The binder covered a long, mostly helical face of the terminase small subunit, where aromatic and aliphatic side chains lay among charged ones. It was a 73-residue minibinder that met this surface with two helices and the loop between them.

Target sequence: MSKSKRTKKARLEKYDLIEKDLKDQLAKLNKYGQFYDDLVDHTVFLFKLKDTLEDDIIKNGLRIQVTTGNGFKKDTSNESVKSLITVSSQILRVLKELNVSLPDDFDDYEEDDYT

Starting binder sequence: SKKKIKKLKKKIRKLRRKVKKLADEAFEAAEELNDSDDGDSELGQKVKSLIQEYFSAAQEYMAVNTELMALAQ

Computed backbone of the complex, before any changes:
Amino acid sequence: MSKSKRTKKARLEKYDLIEKDLKDQLAKLNKYGQFYDDLVDHTVFLFKLKDTLEDDIIKNGLRIQVTTGNGFKKDTSNESVKSLITVSSQILRVLKELNVSLPDDFDDYEEDDYT
Amino acid sequence: SKKKIKKLKKKIRKLRRKVKKLADEAFEAAEELNDSDDGDSELGQKVKSLIQEYFSAAQEYMAVNTELMALAQ
Repeated sequence: MSKSKRTKKARLEKYDLIEKDLKDQLAKLNKYGQFYDDLVDHTVFLFKLKDTLEDDIIKNGLRIQVTTGNGFKKDTSNESVKSLITVSSQILRVLKELNVSLPDDFDDYEEDDYT
Repeated sequence: SKKKIKKLKKKIRKLRRKVKKLADEAFEAAEELNDSDDGDSELGQKVKSLIQEYFSAAQEYMAVNTELMALAQ
């Protein structure tokens, strides 16, 4: 993934495109109203949260060092990894419930890439 | 019934507010975590907890909305 795709400008453009694409798909499915608007907002939020968690993992790694109550240092799992897995799973669940798909350019991995 | 529909509409309004508040809190905590120098196990746990609360509230919101739509038909 190029570093240009991780800039604030590129991310704002990504979130805008995701929002517009989801709204277009829901319109084609005749899914209108506050509930669907809320679910689009929630999906965009999940992508923002996913990106922030990925930034933490890239910065701090899969394991972090903590200081115990006794002053000793030990390694533990970066909690952002489990959070990222949960957020990613929920994005897929919401998209499936809405019966929509992501634009090809903004999926970190497309199912077709493995065939 | 009309009484149950009114109750569900009121619950939806409360859940919408809760979901939005939890989303804001989770994102703010995640940004704070990302700004930390060495990673922060306590802040990471806070982010994880807020995400779990957010998803629980969001799932309840979707479930209540489904129930309301079924009754309104």

All structures and outcomes here came from computation, and no affinity was measured. Each trial applied changes to the binder and was compared with the baseline, the best design up to that point.

## Trial 1: R16N, L33M, N65F

In the binder's first helix, R16 formed a salt bridge with target D38 and a hydrogen bond with Q34, while L33 rested on target D56. In the second helix, N65 lay against target F35. The variant ranked far worse.

N16 hydrogen-bonded to target D38 and H42, M33 stayed on D56, and F65 spread over F35, Y36 and L39. Losing the salt bridge, along with binder Y61's hydrogen bond to D38, may have outweighed the added packing.

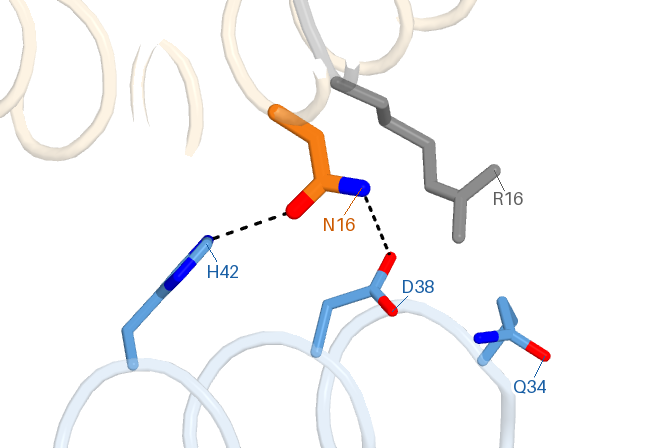
R16N beside target Q34, D38 and H42, with the old side chain gray, the new one orange and target residues blue. Each close-up shows one of several predicted models, with close polar atoms joined by dashes; only those that persist from model to model count as bonds in the text.

## Trial 2: R16T, D37Y, S41L

R16 paired with target D38, loop residue D37 grazed target K59 and N60, and S41, early in the second helix, just reached target I64 and V66. The changes were predicted to destabilize the complex greatly.

L41 settled against I64 and V66, but neither T16 nor Y37 held a lasting contact. The missing arginine was again a plausible cause.

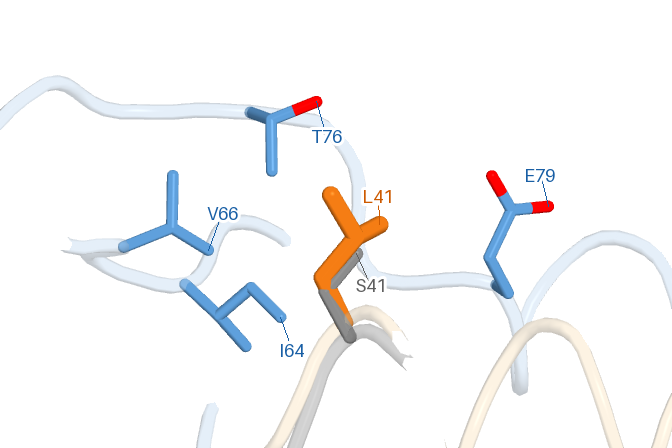
S41L near target I64, V66, T76 and E79.

## Trial 3: R16Y, G44H, Y61R

R16 and second-helix Y61 both engaged target D38, with Y61 also lying on target F35. G44, in the same helix, skimmed target E79. This design was a far poorer predicted binder.

It could not be placed reliably on the target, so there were no new contacts to interpret. Removing both partners of D38 at once may have been costly.

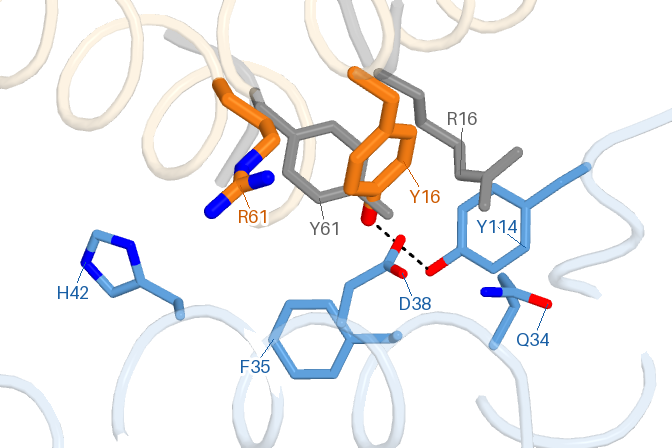
R16Y and Y61R with target Q34, F35, D38 and H42.

## Trial 4: L33I, D35A, S36D

Where the first helix met the loop, L33 leaned on target D56, D35 brushed target K59, and the backbone of S36 hydrogen-bonded to K59. The variant underperformed in silico.

The new residues kept all these contacts, and binder N34 added a hydrogen bond to the backbone of target T52. The contacts did not explain the decline.

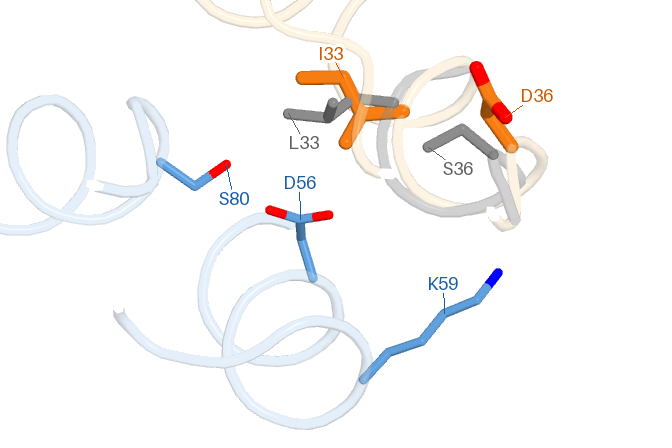
L33I and S36D near target D56, K59 and S80.

## Trial 5: S36Q, K48T, I51Y

S36 held target K59 through its backbone. In the second helix, K48 formed a salt bridge with target E79, and I51 sat against target L49 and V87. Together the changes were predicted to impair binding severely.

Q36 lost the backbone bond, T48 traded the salt bridge for a hydrogen bond to target S83, and Y51 reached T86 as well as L49 and V87. Tyrosine may have been too bulky or polar for this aliphatic patch, though its effect was not isolated.

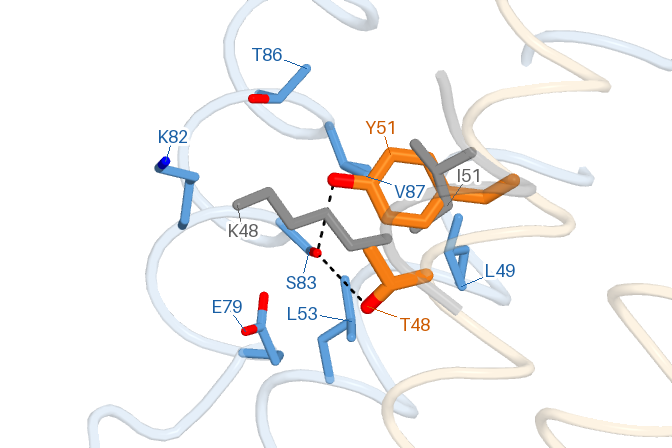
I51Y and K48T with target L49, E79, S83, T86 and V87.

## Trial 6: V19N, D37W, Q45R

First-helix V19 lay against target H42, D37 lightly met target K59 and N60, and second-helix Q45 rested on target E79. The design ranked worse than the baseline.

W37 and R45 touched much what their predecessors had, whereas N19 had no stable partner. The loss of a small nonpolar contact with H42 was a likely contributor.

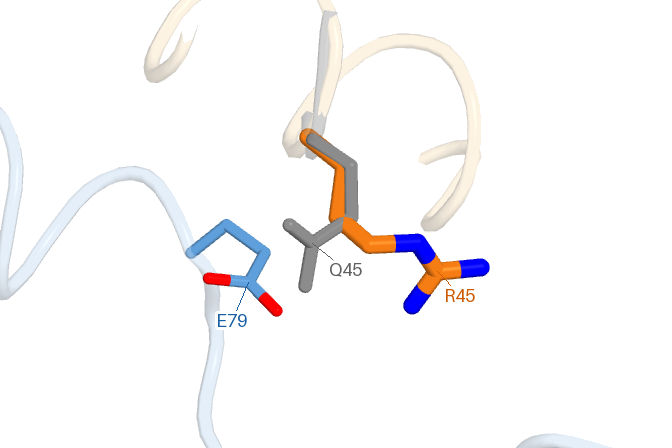
Q45R beside target E79.

## Trial 7: F27L, K48P, Y54H

First-helix F27 covered target F45 and K48. On the binder's second helix, K48 paired with target E79 and Y54 touched target F45. Predicted binding was essentially unchanged, and the changes were not kept.

L27 retained both contacts and added target L49, while H54 stayed on F45 and hydrogen-bonded to H42. P48 gave up the salt bridge, and proline usually strains a helix, so either that bridge was dispensable or the other changes compensated.

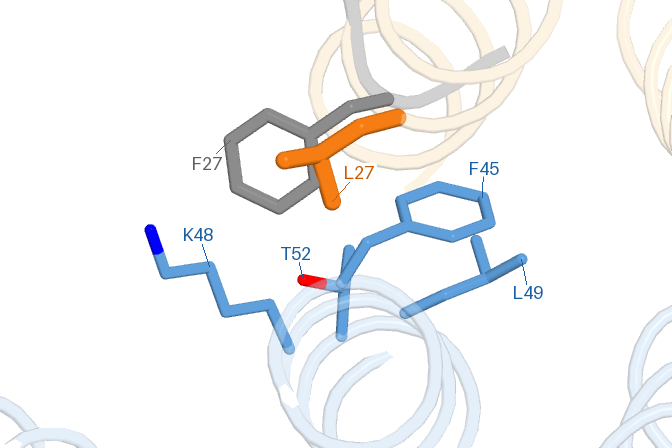
F27L against target F45, K48, L49 and T52.

## Trial 8: L33A, D35L, G39A

L33 lay on target D56, while D35 and loop residue G39 made only glancing contact with target K59 and N60, respectively. The variant underperformed in silico by a wide margin.

A33 scarcely reached D56, L35 remained peripheral, and A39 met target I64. Binder R16 also lost its hydrogen bond to target Q34. Thinner packing at position 33, or a loop deprived of glycine's flexibility, could have been responsible.

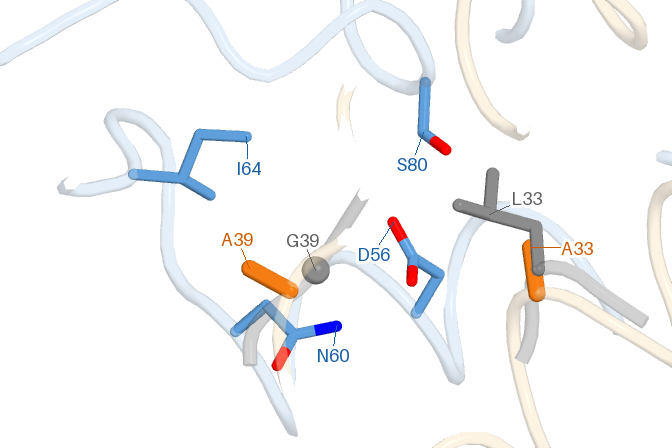
G39A and L33A near target D56, N60, I64 and S80.

## Trial 9: N34V, Q45K, M62I

Near the end of the first helix, N34 hydrogen-bonded to the backbone of target D56 and, through its own backbone, to K59. Q45 touched target E79, and second-helix M62 sat on target F35 and L39. The changes were predicted to stabilize the complex, and all three entered the baseline.

V34 kept the bond to K59 and fitted against target T52, D55 and D56. K45 and I62 kept their predecessors' partners, and binder M69 gained contact with target F35 and Y36, although R16 lost its hydrogen bond to Q34. Valine's compact packing, a positive charge near E79 or a better fit around F35 could each have helped.

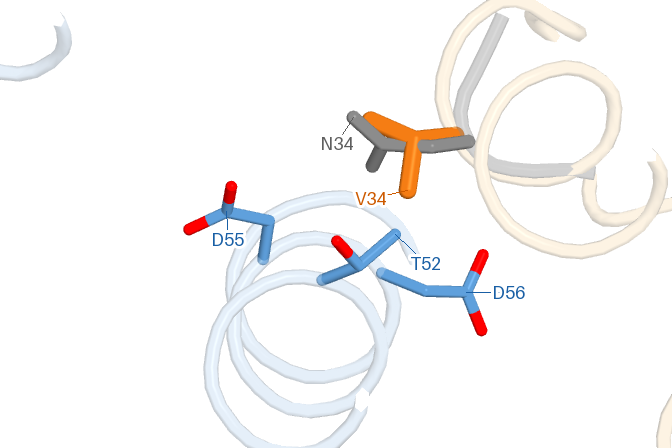
N34V beside target T52, D55 and D56.

## Trial 10: A23S, A30G, Q59W

In the first helix, A23 rested on target F45 and A30 on target T52. Second-helix Q59 just reached target Q90 and R93. The variant ranked about level with the new baseline and was set aside.

W59 hydrogen-bonded to Q90 and lay across target R93, V94 and E97, and S23 stayed on F45. However, G30 nearly lost T52, and binder R16 and F27 each shed some packing. Gains and losses may have cancelled.

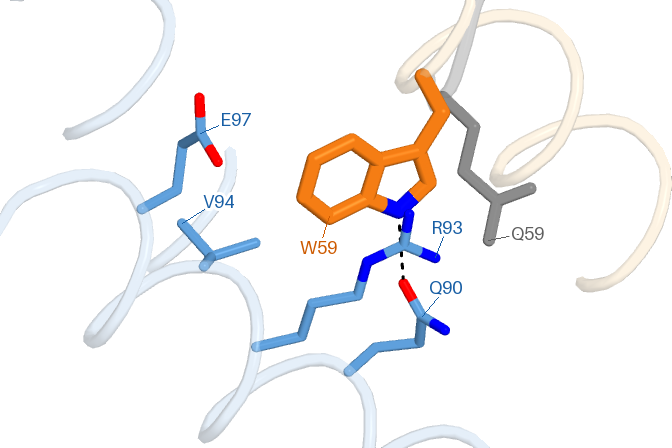
Q59W with target Q90, R93, V94 and E97.

## Trial 11: A30E, K48Q, I62L

A30 touched target T52, binder K48 paired with target E79, and I62 lay against target F35 and L39. The result was a much poorer predicted binder.

E30 extended among target L49, T52 and L53, hydrogen-bonding to the L53 backbone. Q48 lost the salt bridge, and L62 kept the same partners. Since trial 7 had tolerated losing that bridge, a charged glutamate among leucines was a reasonable suspect.

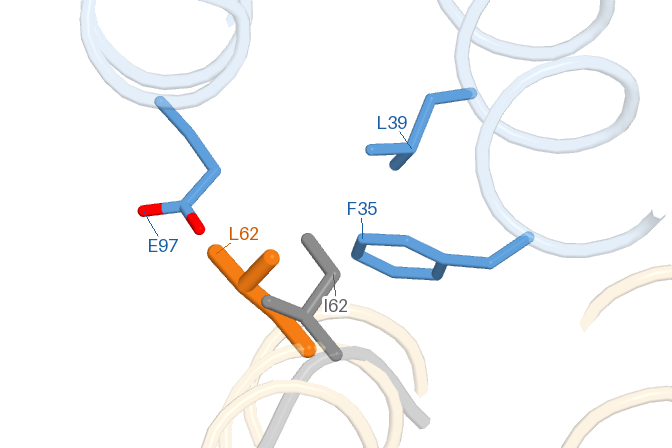
I62L near target F35, L39 and E97.

## Trial 12: F27M, G44D, N65L

F27 covered target F45 and K48, G44 lay at the edge of target E79, and N65 touched target F35. The design ranked far worse.

No dependable model of the complex emerged, which left the cause uncertain. An aspartate at position 44 might have repelled E79 or crowded a spot that suited glycine.

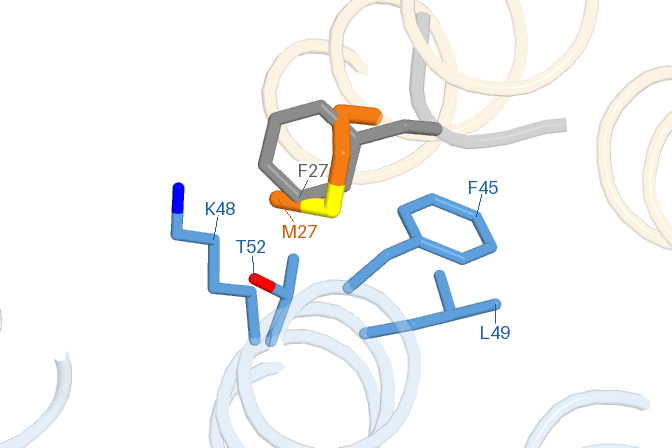
F27M with target F45, K48, L49 and T52.

## Trial 13: A23Q, D35G, S41R

A23 sat on target F45, D35 grazed target K59, and S41 faintly contacted target I64, V66, T76 and E79. The predicted stability of the complex hardly moved, and the baseline stayed.

Q23 remained on F45, G35 stayed marginal, and R41 lay along I64 and V66. Binder K20 gained salt bridges with target D38 and D41. Such pairs often add little when exposed to water, which may have applied here.

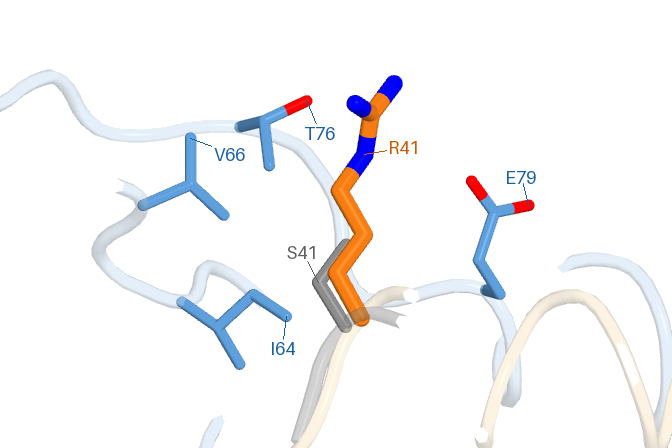
S41R near target I64, V66, T76 and E79.

## Trial 14: K48R, Y54L, N65Y

Along the binder's second helix, K48 paired with target E79, Y54 lay on target H42 and F45 with a hydrogen bond to H42, and N65 touched target F35. The variant outperformed the baseline in silico and replaced it.

R48 kept the salt bridge and also lay against target K82, despite their like charges. L54 held H42 and F45 without the hydrogen bond, and Y65 rested on F35. Binder F27 gained target L49 and binder A58 gained H42, while M69 lost its contacts. The smaller leucine may have let the helices settle closer, and tyrosine offered F35 an aromatic partner, but no change was tested alone.

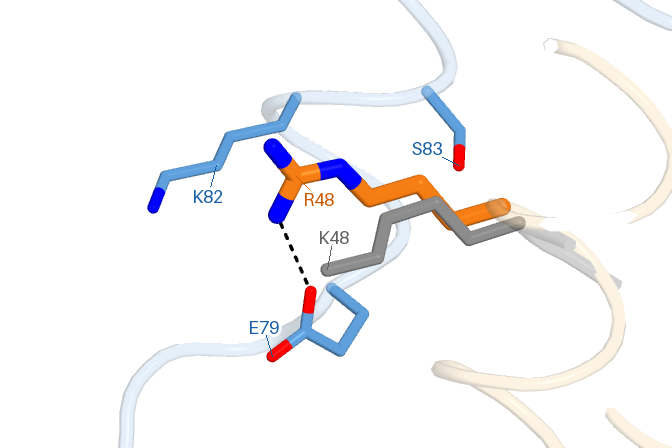
K48R beside target E79, K82 and S83.

## Trial 15: R16H, S36Y, V47N

R16 formed its salt bridge with target D38, the S36 backbone bonded to target K59, and second-helix V47 skimmed target L53. The changes were predicted to impair binding greatly.

The binder's placement was too uncertain to read contacts from. Histidine, shorter than arginine and mostly neutral, probably could not replace the salt bridge, though the other changes may also have hurt.

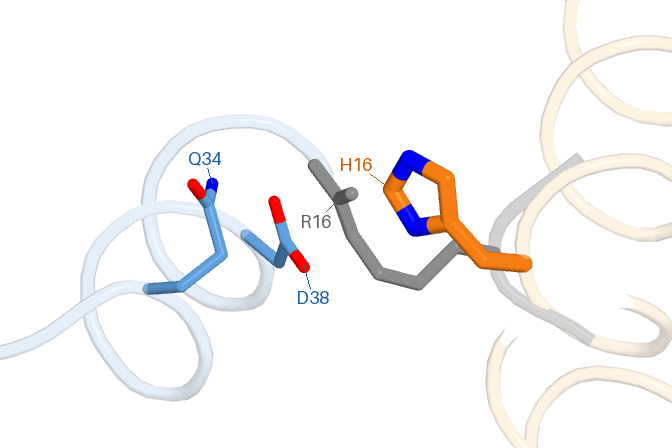
R16H near target Q34 and D38, with the variant laid onto the baseline's pose.

## Trial 16: V34Q, I51L, T66E

V34 fitted against target T52, D55 and D56, I51 sat on target L49 and V87, and T66, late in the second helix, brushed target E97. The changes were predicted to destabilize the complex.

Q34 gained a hydrogen bond to D55 but lost its packing on D56, and L51 added target S83. E66 placed a negative charge close to E97. That repulsion, or a poorer fit at position 34, may have caused the decline.

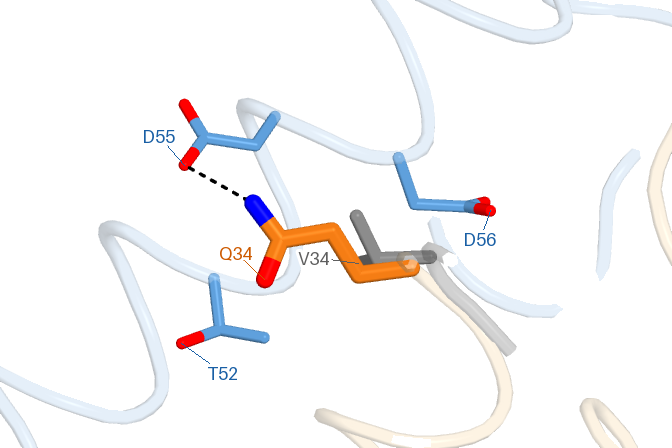
V34Q beside target T52, D55 and D56.

## The resulting design

The best design came from trial 14 and ranked far better than the start. It carried N34V, Q45K and M62I from trial 9, together with K48R, Y54L and N65Y.

Final binder sequence: SKKKIKKLKKKIRKLRRKVKKLADEAFEAAEELVDSDDGDSELGKKVRSLIQELFSAAQEYIAVYTELMALAQ

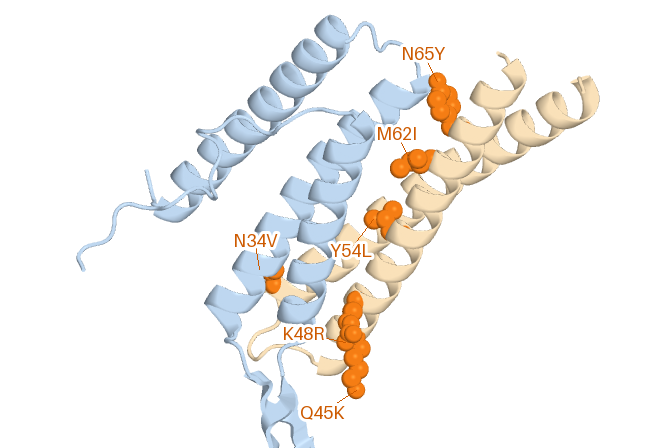
The whole final complex, with the target pale blue, the binder pale orange and side chains that differed from the start as orange spheres.

## What the predictions favored

Because changes always came in groups, the preferences at single positions were inferences. The predictions favored nonpolar packing along the target's helices: binder A23, F27, L54 and A58 around target H42 and F45, binder I51 on target L49 and V87, and binder Y61, I62 and Y65 around target F35. Near the loop they favored aliphatic L33 and V34 against target D56, with backbone hydrogen bonds from binder positions 34, 36 and 39 to target K59 and N60.

They also favored positive side chains opposite the target's acids, with R16 at D38, and K45 and R48 at E79. Every variant lacking R16 ranked far worse, whereas the salt bridge at position 48 was once lost without net cost.

Features to avoid, as seen in poorer predicted binders, were acidic side chains at binder positions 30, 44 and 66, a polar residue at 19, and replacements for L33, S36, G44 or I51. Larger side chains at the margins, at 41 or 59, added contacts, but the designs carrying them were no better in predicted binding.